Designing a minibinder for a CheY-like chemotaxis protein from Xanthobacter

The target, a CheY-like chemotaxis protein: MNHVLIVDDEPEYLDELVEALAFRGLSTRSVGRGADALDVLAHDPDIRVVLTDMRMPDMDGVALVETVLGRFPTRDLRFLMMTGHAAEADMARAREVGVLRCFPKPLAFDALCDALVELGGVADAST

The starting binder, 72 residues long: SPSSEASEKLLKRIKRAIHIIKQAGKGFNFPLFKEYVRELKREAESMPQYKELKPEVDYLEKRVEEEERKAQ

Co-folded model of the target and the binder:
Amino acid sequence: MNHVLIVDDEPEYLDELVEALAFRGLSTRSVGRGADALDVLAHDPDIRVVLTDMRMPDMDGVALVETVLGRFPTRDLRFLMMTGHAAEADMARAREVGVLRCFPKPLAFDALCDALVELGGVADAST
Amino acid sequence: SPSSEASEKLLKRIKRAIHIIKQAGKGFNFPLFKEYVRELKREAESMPQYKELKPEVDYLEKRVEEEERKAQ
Repeated sequence: MNHVLIVDDEPEYLDELVEALAFRGLSTRSVGRGADALDVLAHDPDIRVVLTDMRMPDMDGVALVETVLGRFPTRDLRFLMMTGHAAEADMARAREVGVLRCFPKPLAFDALCDALVELGGVADAST
Repeated sequence: SPSSEASEKLLKRIKRAIHIIKQAGKGFNFPLFKEYVRELKREAESMPQYKELKPEVDYLEKRVEEEERKAQ
């Protein structure tokens, strides 16, 4: 059972994030290619959040989000994006397809972890 | 060497655990994390390089107690 799907072809720098999420009750699955992400989503209905890099070997992150939305139109999925380049055009593209937040690299670990916990778990009703 | 490589990997895991506990927030699973820290300590104690690892293990244990008290 996985709550968060991470799509990044260089995932080693995310090991700390994955461990932190586990200690907060969220399990993750990581893949390096957009095609693999689609396969995981098809077979794991418990995934609620997708964190993708803007750049992957087979497709960019915006294309992945568009493909997921087209293929799984009734799933309640939330999208976050990581980018090594914070150009306004890239952020505008991400917003247009429904990405909730973009996190520039180097990642603000605490902010990203808090966002993933909030989106991947039960919402705090006392807000 | 394999032994030195294993010790270096363990040190990285200990330092990562320190960073994680310093960032402990709402909903942090202290019982599970303490179990993980006990496992890290046992692994460190089994290494020929334990004297080099011990300061970080000791700090980690102290920090877990501090963060748990803050959360109460």

The site lies on helices of the target. It includes the acidic E12, D15, E16, E19, D110 and D114, the nonpolar A20, F23 and F109, and the basic R24. Every structure and outcome here is computed, and none has been tested in the laboratory. Changes are always to the binder, and each mutant is made from and compared with the running best, which begins as the starting design.

1. Problem: H19 sits in the binder's first helix, with unknown contacts because the starting design cannot be reliably placed on the target. What does H19N do? Solution: It is predicted to strengthen binding and is carried forward. The binder now has a defined position, with N19 just reaching target E16. A small neutral amide may suit this acidic surface, though so light a contact hardly explains the gain.

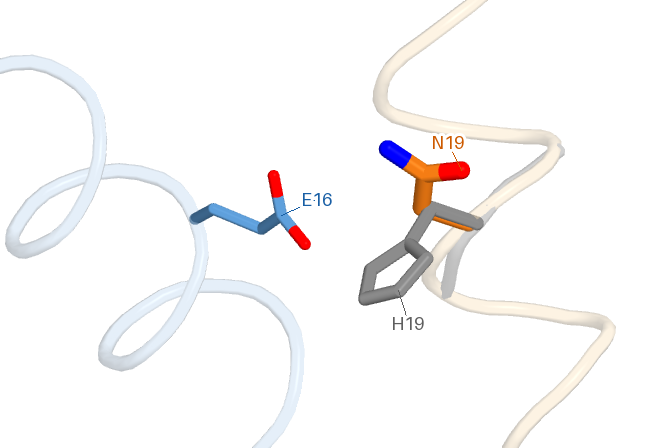
H19N near target E16, with the old binder laid onto the new pose, the old side chain gray, the new one orange and the target residue blue. Dashes in these pictures mark polar contacts in a single prediction; the discussion ignores those that don't recur across predictions.

2. Problem: Binder R16, in the first helix, lies against target D15 and E16 and forms a salt bridge with target E19. How does R16K fare? Solution: The change is predicted to weaken binding greatly, so R16 stays. The mutant has no dependable placement. Since lysine keeps the charge, arginine's reach and broad guanidinium group probably matter among these carboxylates.

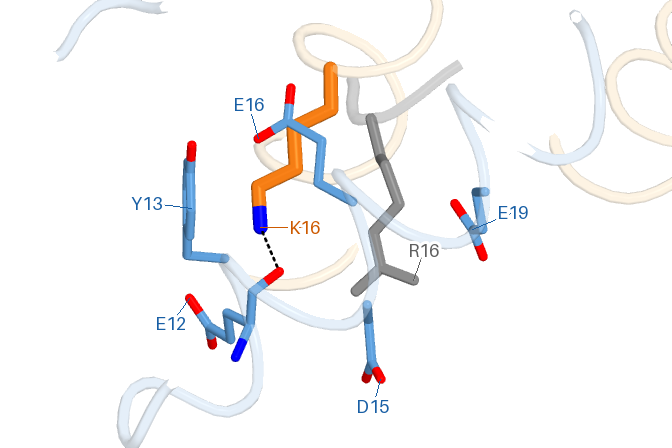
R16K with target E12, Y13, D15, E16 and E19.

3. Problem: K26, in the loop after the binder's first helix, only brushes target R24 and D110. What follows from K26R? Solution: This swap is predicted to strengthen binding and joins the running best. R26 hydrogen-bonds to the backbone at target R24 and D110, rests against D110 and forms a salt bridge with target D114. Arginine's several hydrogen-bond donors likely let it hold these partners together.

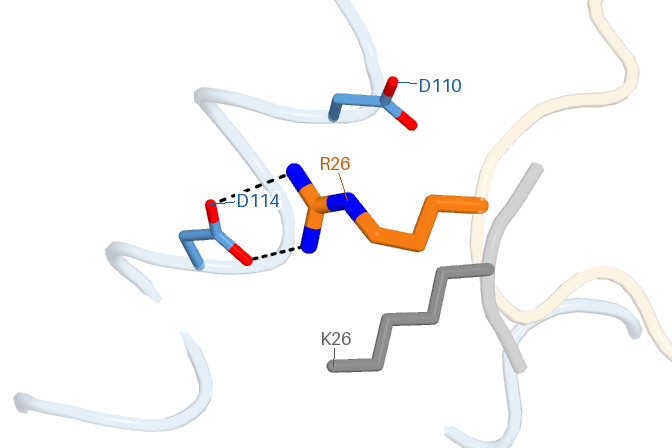
K26R with target D110 and D114.

4. Problem: Binder Q23, in the first helix, hydrogen-bonds to the backbone at target R24 and touches target F109. Binder L32, in the second helix, lies against target F23. What does Q23K/L32Q do? Solution: The pair is predicted to strengthen binding, and both changes are kept. Both positions retain their contacts, and K23 adds a salt bridge with target E16. That bridge is a plausible cause, but neither change is tested alone.

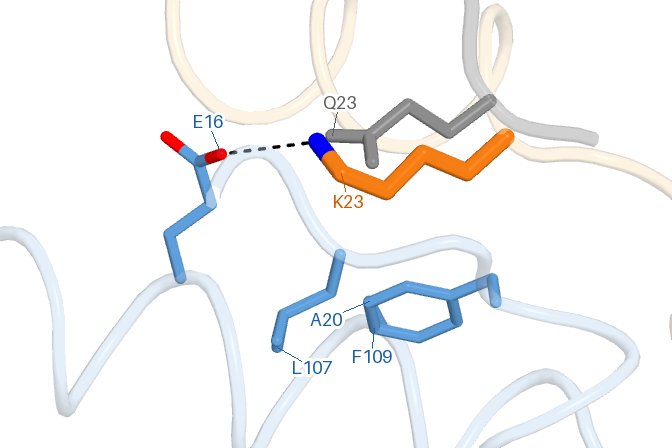
Q23K with target E16, A20, L107 and F109.

5. Problem: From the binder's loop, R26 hydrogen-bonds to the backbone at target R24 and forms salt bridges with target D110 and D114. What happens with R26F? Solution: Binding is predicted to weaken sharply, and R26 is retained. The binder no longer settles in a clear position. A phenyl ring offers neither charge nor hydrogen-bond donors, which presumably leaves the two aspartates without a partner.

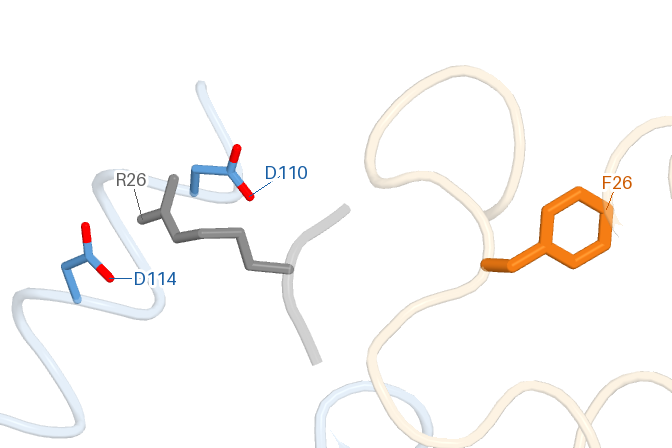
R26F laid onto the earlier design's pose, with target D110 and D114.

6. Problem: Binder I20, in the first helix, rests on target E19 and A20, while loop residue G27 grazes target F23 and R24. How does I20V/G27N compare? Solution: Predicted binding stays about the same, and neither change is adopted. V20 and N27 make the same contacts as the residues they replace. Valine seems large enough for this patch, and asparagine appears to be tolerated without adding anything.

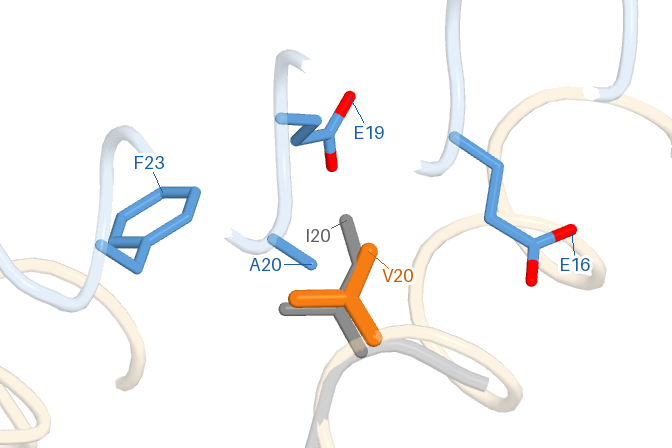
I20V with target E16, E19, A20 and F23.

7. Problem: G25, in the binder's loop, makes only glancing contact with target R24 and D110. What is the effect of G25Y? Solution: It is predicted to weaken binding substantially and is dropped. Y25 hydrogen-bonds to the backbone of target A20 and lies against target R24 and F109. However, binder K23 loses its hold on those last two residues, and binder R26 stops resting against target D110. The ring probably gains its contacts by displacing more valuable ones.

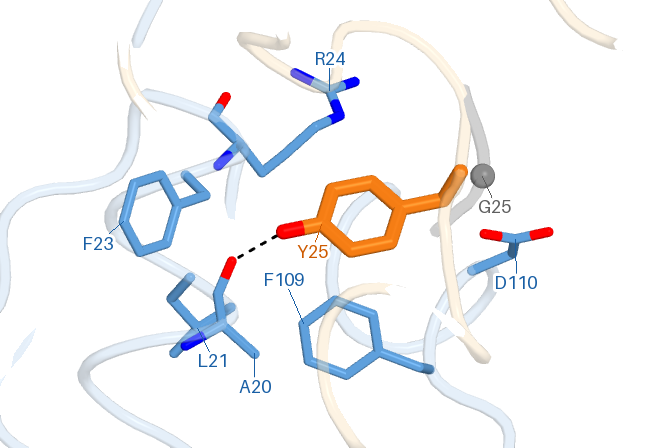
G25Y with target A20, L21, F23, R24, F109 and D110.

8. Problem: Binder G27, in the same loop, lightly touches target F23 and R24. What does G27Y do? Solution: A large weakening of binding is predicted, so G27 remains. No reliable complex emerges. Because asparagine is tolerated here in mutant 6, the likely trouble is tyrosine's bulk more than a strict need for glycine.

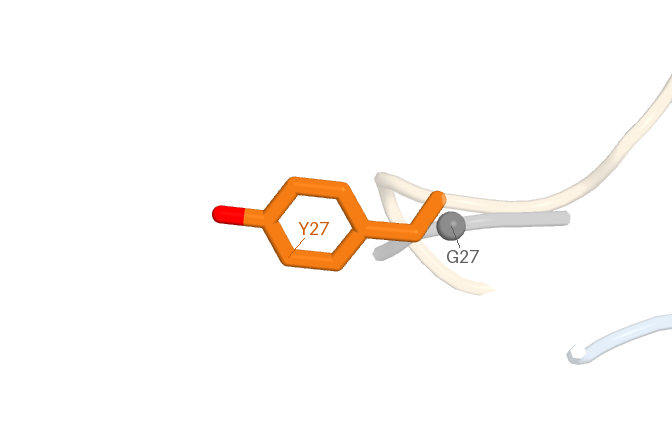
G27Y laid onto the earlier design's pose, with no target residue close enough to draw.

9. Problem: Binder R26 links the loop to the backbone at target R24 and to the carboxylates of target D110 and D114. How does R26L fare? Solution: Leucine is predicted to weaken binding severely and is not kept. The binder's placement becomes uncertain, as it does with phenylalanine. Nonpolar side chains, aromatic or aliphatic, apparently cannot replace arginine's polar network.

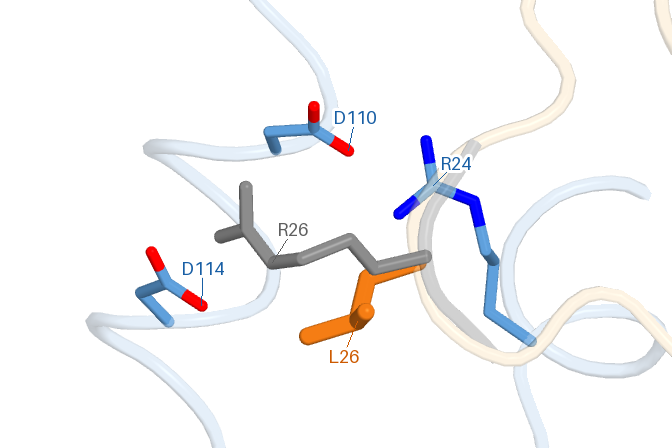
R26L laid onto the earlier design's pose, with target R24, D110 and D114.

10. Problem: The binder's loop residue G25 skims target R24 and D110. What comes of G25D? Solution: This change is predicted to weaken binding greatly, leaving the running best as it is. D25 forms a salt bridge with target R24, but binder K23 and R26 both lose their backbone hydrogen bonds to that residue, and R26 no longer lies against target D110. With tyrosine also disruptive, the loop seems to need glycine's small size or flexibility here.

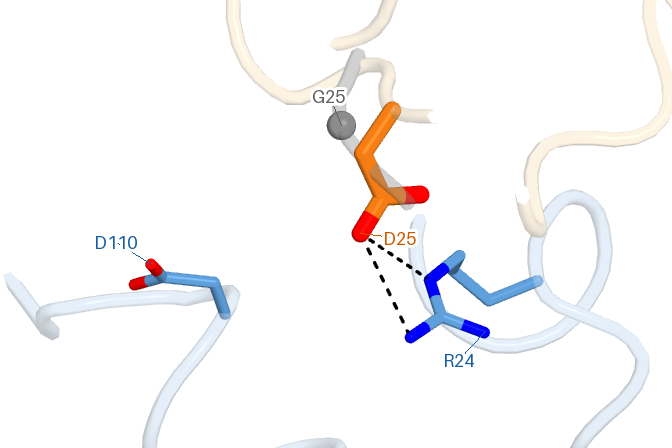
G25D with target R24 and D110.

11. Problem: E39, in the binder's second helix, has no lasting contact with the target. What does E39S do? Solution: It leaves predicted binding essentially unchanged, and E39 stays. Serine does not engage the target either, which suggests that this position contributes little to the interface.

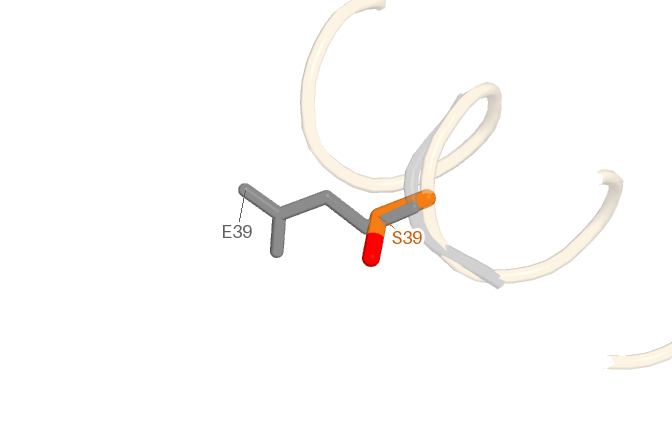
E39S, with no target residue close enough to draw.

12. Problem: In the binder, first-helix I20 touches target E19 and A20, second-helix Y36 lies against target F23, and M47, in a later loop, has no regular target partner. What does I20V/Y36H/M47E do? Solution: The combination is predicted to strengthen binding and becomes the running best. H36 keeps the contact with target F23 and adds a hydrogen bond to target E19. V20 preserves the old contacts, and E47 gains none. The new hydrogen bond may explain the gain, but no mutant isolates it.

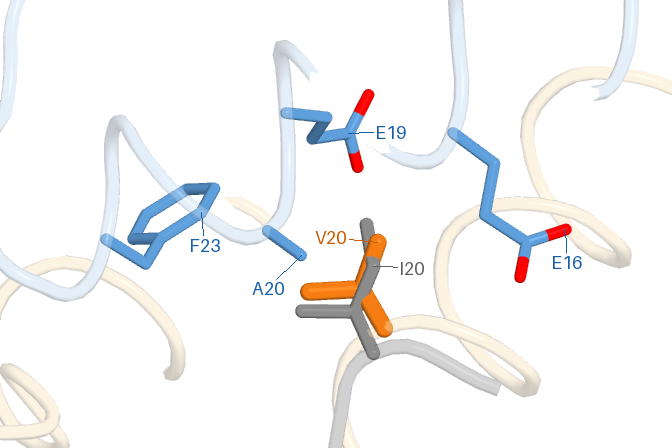
I20V with target E16, E19, A20 and F23.

13. Problem: The binder's loop residue R26 now hydrogen-bonds to the backbone at target R24 and D110 and pairs with the charges of target D110 and D114. What happens with R26N? Solution: Binding is predicted to weaken markedly, so arginine stays. N26 keeps only the bond to target R24, and the binder shifts on the target. Polarity alone seems insufficient, as asparagine lacks the length and charge to engage both aspartates.

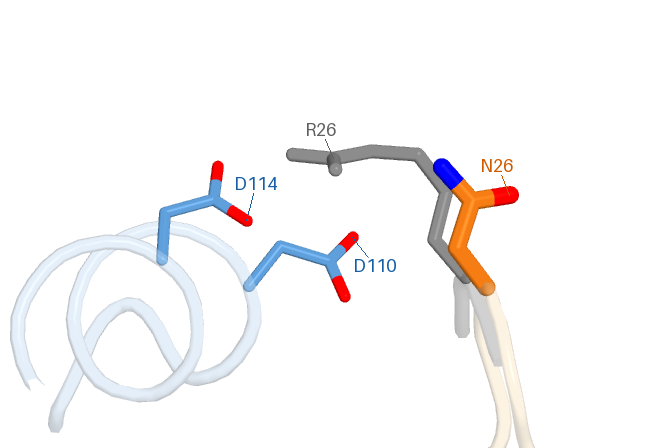
R26N with target D110 and D114.

14. Problem: In the binder's first helix, V20 rests on target E19 and A20, and K23 engages target E16, R24 and F109. Binder A24, in the loop, brushes target R24. How does V20F/K23T/A24Q compare? Solution: It is predicted to weaken binding greatly and is set aside. The mutant cannot be placed with confidence. Crowding by F20 or loss of the K23 salt bridge could be responsible, but the effects of the three changes cannot be separated.

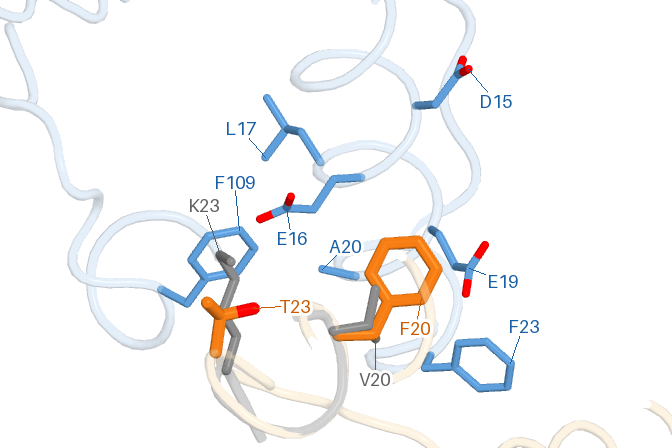
V20F/K23T laid onto the earlier design's pose, with target D15, E16, L17, E19, A20, F23 and F109.

15. Problem: I18, in the binder's first helix, makes no consistent contact with the target. What is the effect of I18A? Solution: Little difference in binding is predicted, and I18 is retained. Alanine also stays out of the interface, so the larger side chain appears unnecessary for presenting this helix to the target.

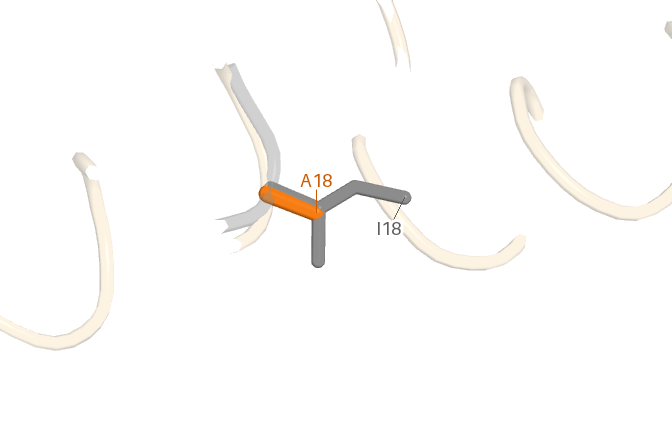
I18A, with no target residue close enough to draw.

16. Problem: Binder N19, in the first helix, hydrogen-bonds to target E16. Binder R26 ties the loop to target R24, D110 and D114, and second-helix H36 contacts target E19 and F23. What does N19Y/R26K/H36Y do? Solution: Together the changes are predicted to weaken binding sharply, and none is kept. Both tyrosines touch the target but lack the former hydrogen bonds, and K26 loses target D110. Binder K23 also loses its salt bridge with target E16. New packing against target A20 and F23 apparently cannot repay these polar losses, though no single change can be blamed.

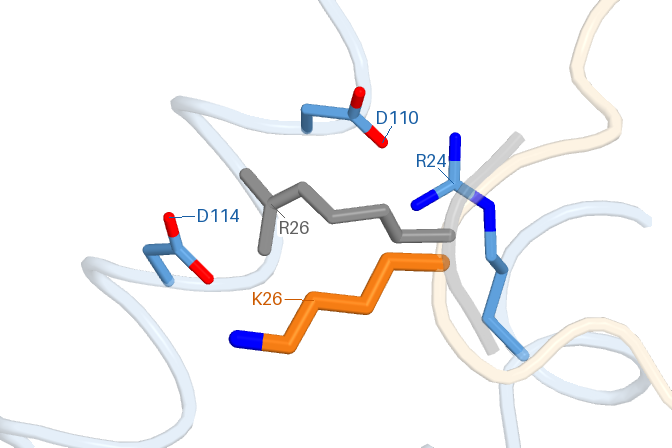
R26K with target R24, D110 and D114.

17. Problem: Binder K23, ending the first helix, contacts target E16, R24 and F109. In the binder's loop, A24 grazes target R24, and G27 grazes target F23 and R24. How does K23N/A24P/G27N fare? Solution: This mutant is predicted to weaken binding substantially and is discarded. N23 trades lysine's contacts for one with target D110, while P24 and N27 still touch only lightly. Binder K12 loses its salt bridge with target E12, and binder R16 and R26 lose some of their contacts. Removing the lysine or stiffening the loop with proline may unsettle the wider interface.

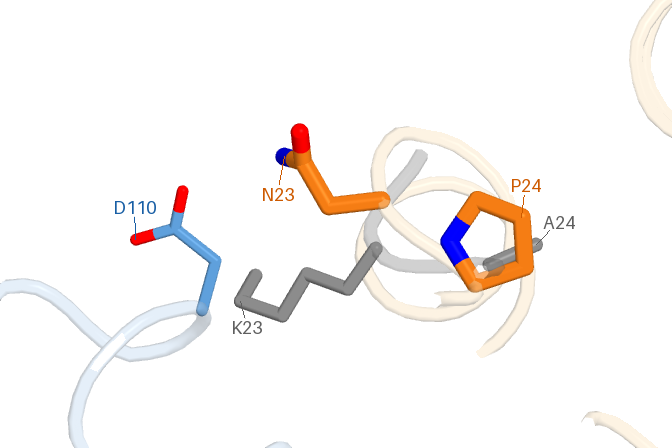
K23N/A24P near target D110, with the old binder laid onto the new pose.

18. Problem: Binder K12, in the first helix, forms a salt bridge with target E12, while Q32 and F33, in the second, lie against target F23. What follows from K12N/Q32E/F33H? Solution: Binding is predicted to weaken greatly, and the running best stands. No trustworthy bound arrangement appears. The changes remove a salt-bridge partner, add negative charge against an acidic target and make the surroundings of target F23 more polar, and any of these could contribute.

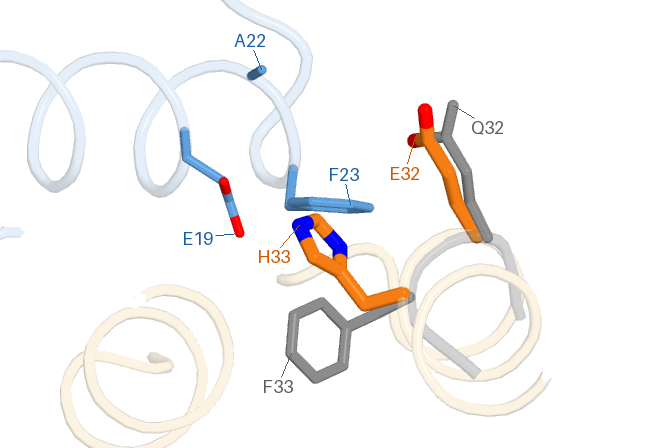
Q32E/F33H laid onto the earlier design's pose, with target E19, A22 and F23.

The best design overall is mutant 12, which carries H19N/I20V/Q23K/K26R/L32Q/Y36H/M47E and is predicted to bind far more strongly than the start.

Its sequence: SPSSEASEKLLKRIKRAINVIKKAGRGFNFPQFKEHVRELKREAESEPQYKELKPEVDYLEKRVEEEERKAQ

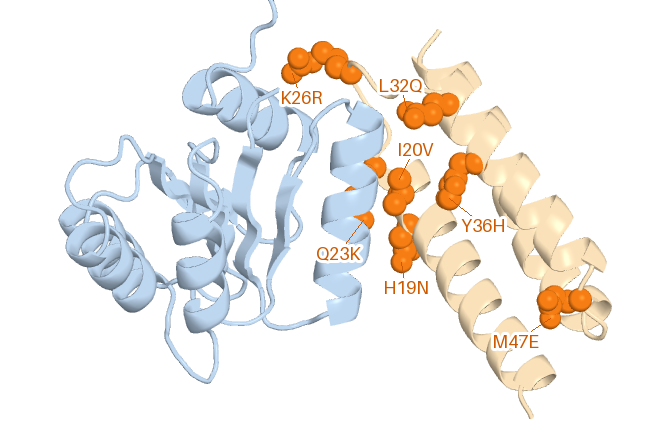
The whole final complex, with the target pale blue, the binder pale orange and the side chains that differ from the start as orange spheres.

The predictions favor a binder that meets the target's acidic helix with positive charges and hydrogen-bond donors. Binder K12 pairs with target E12, R16 with target D15 and E19, and K23 with target E16. Binder N19 and H36 add hydrogen bonds to target E16 and E19, respectively. Valine or isoleucine at binder position 20 covers target E19 and A20.

In the binder's loop, the predictions favor glycine at 25 and arginine at 26, which reaches target R24, D110 and D114. Binder F28, Q32, F33 and H36 give target F23 a largely aromatic surround, and binder N29 joins it through a backbone-to-backbone hydrogen bond, although these positions are not tested singly. Binder positions 18 and 39 appear tolerant.

The changes to avoid in the binder, by these predictions, are lysine in place of arginine at 16 or 26, nonpolar or short neutral residues at 26, bulky rings at 25 or 27, and aspartate at 25. A new contact seems of little use when it dislodges binder K23 or R26.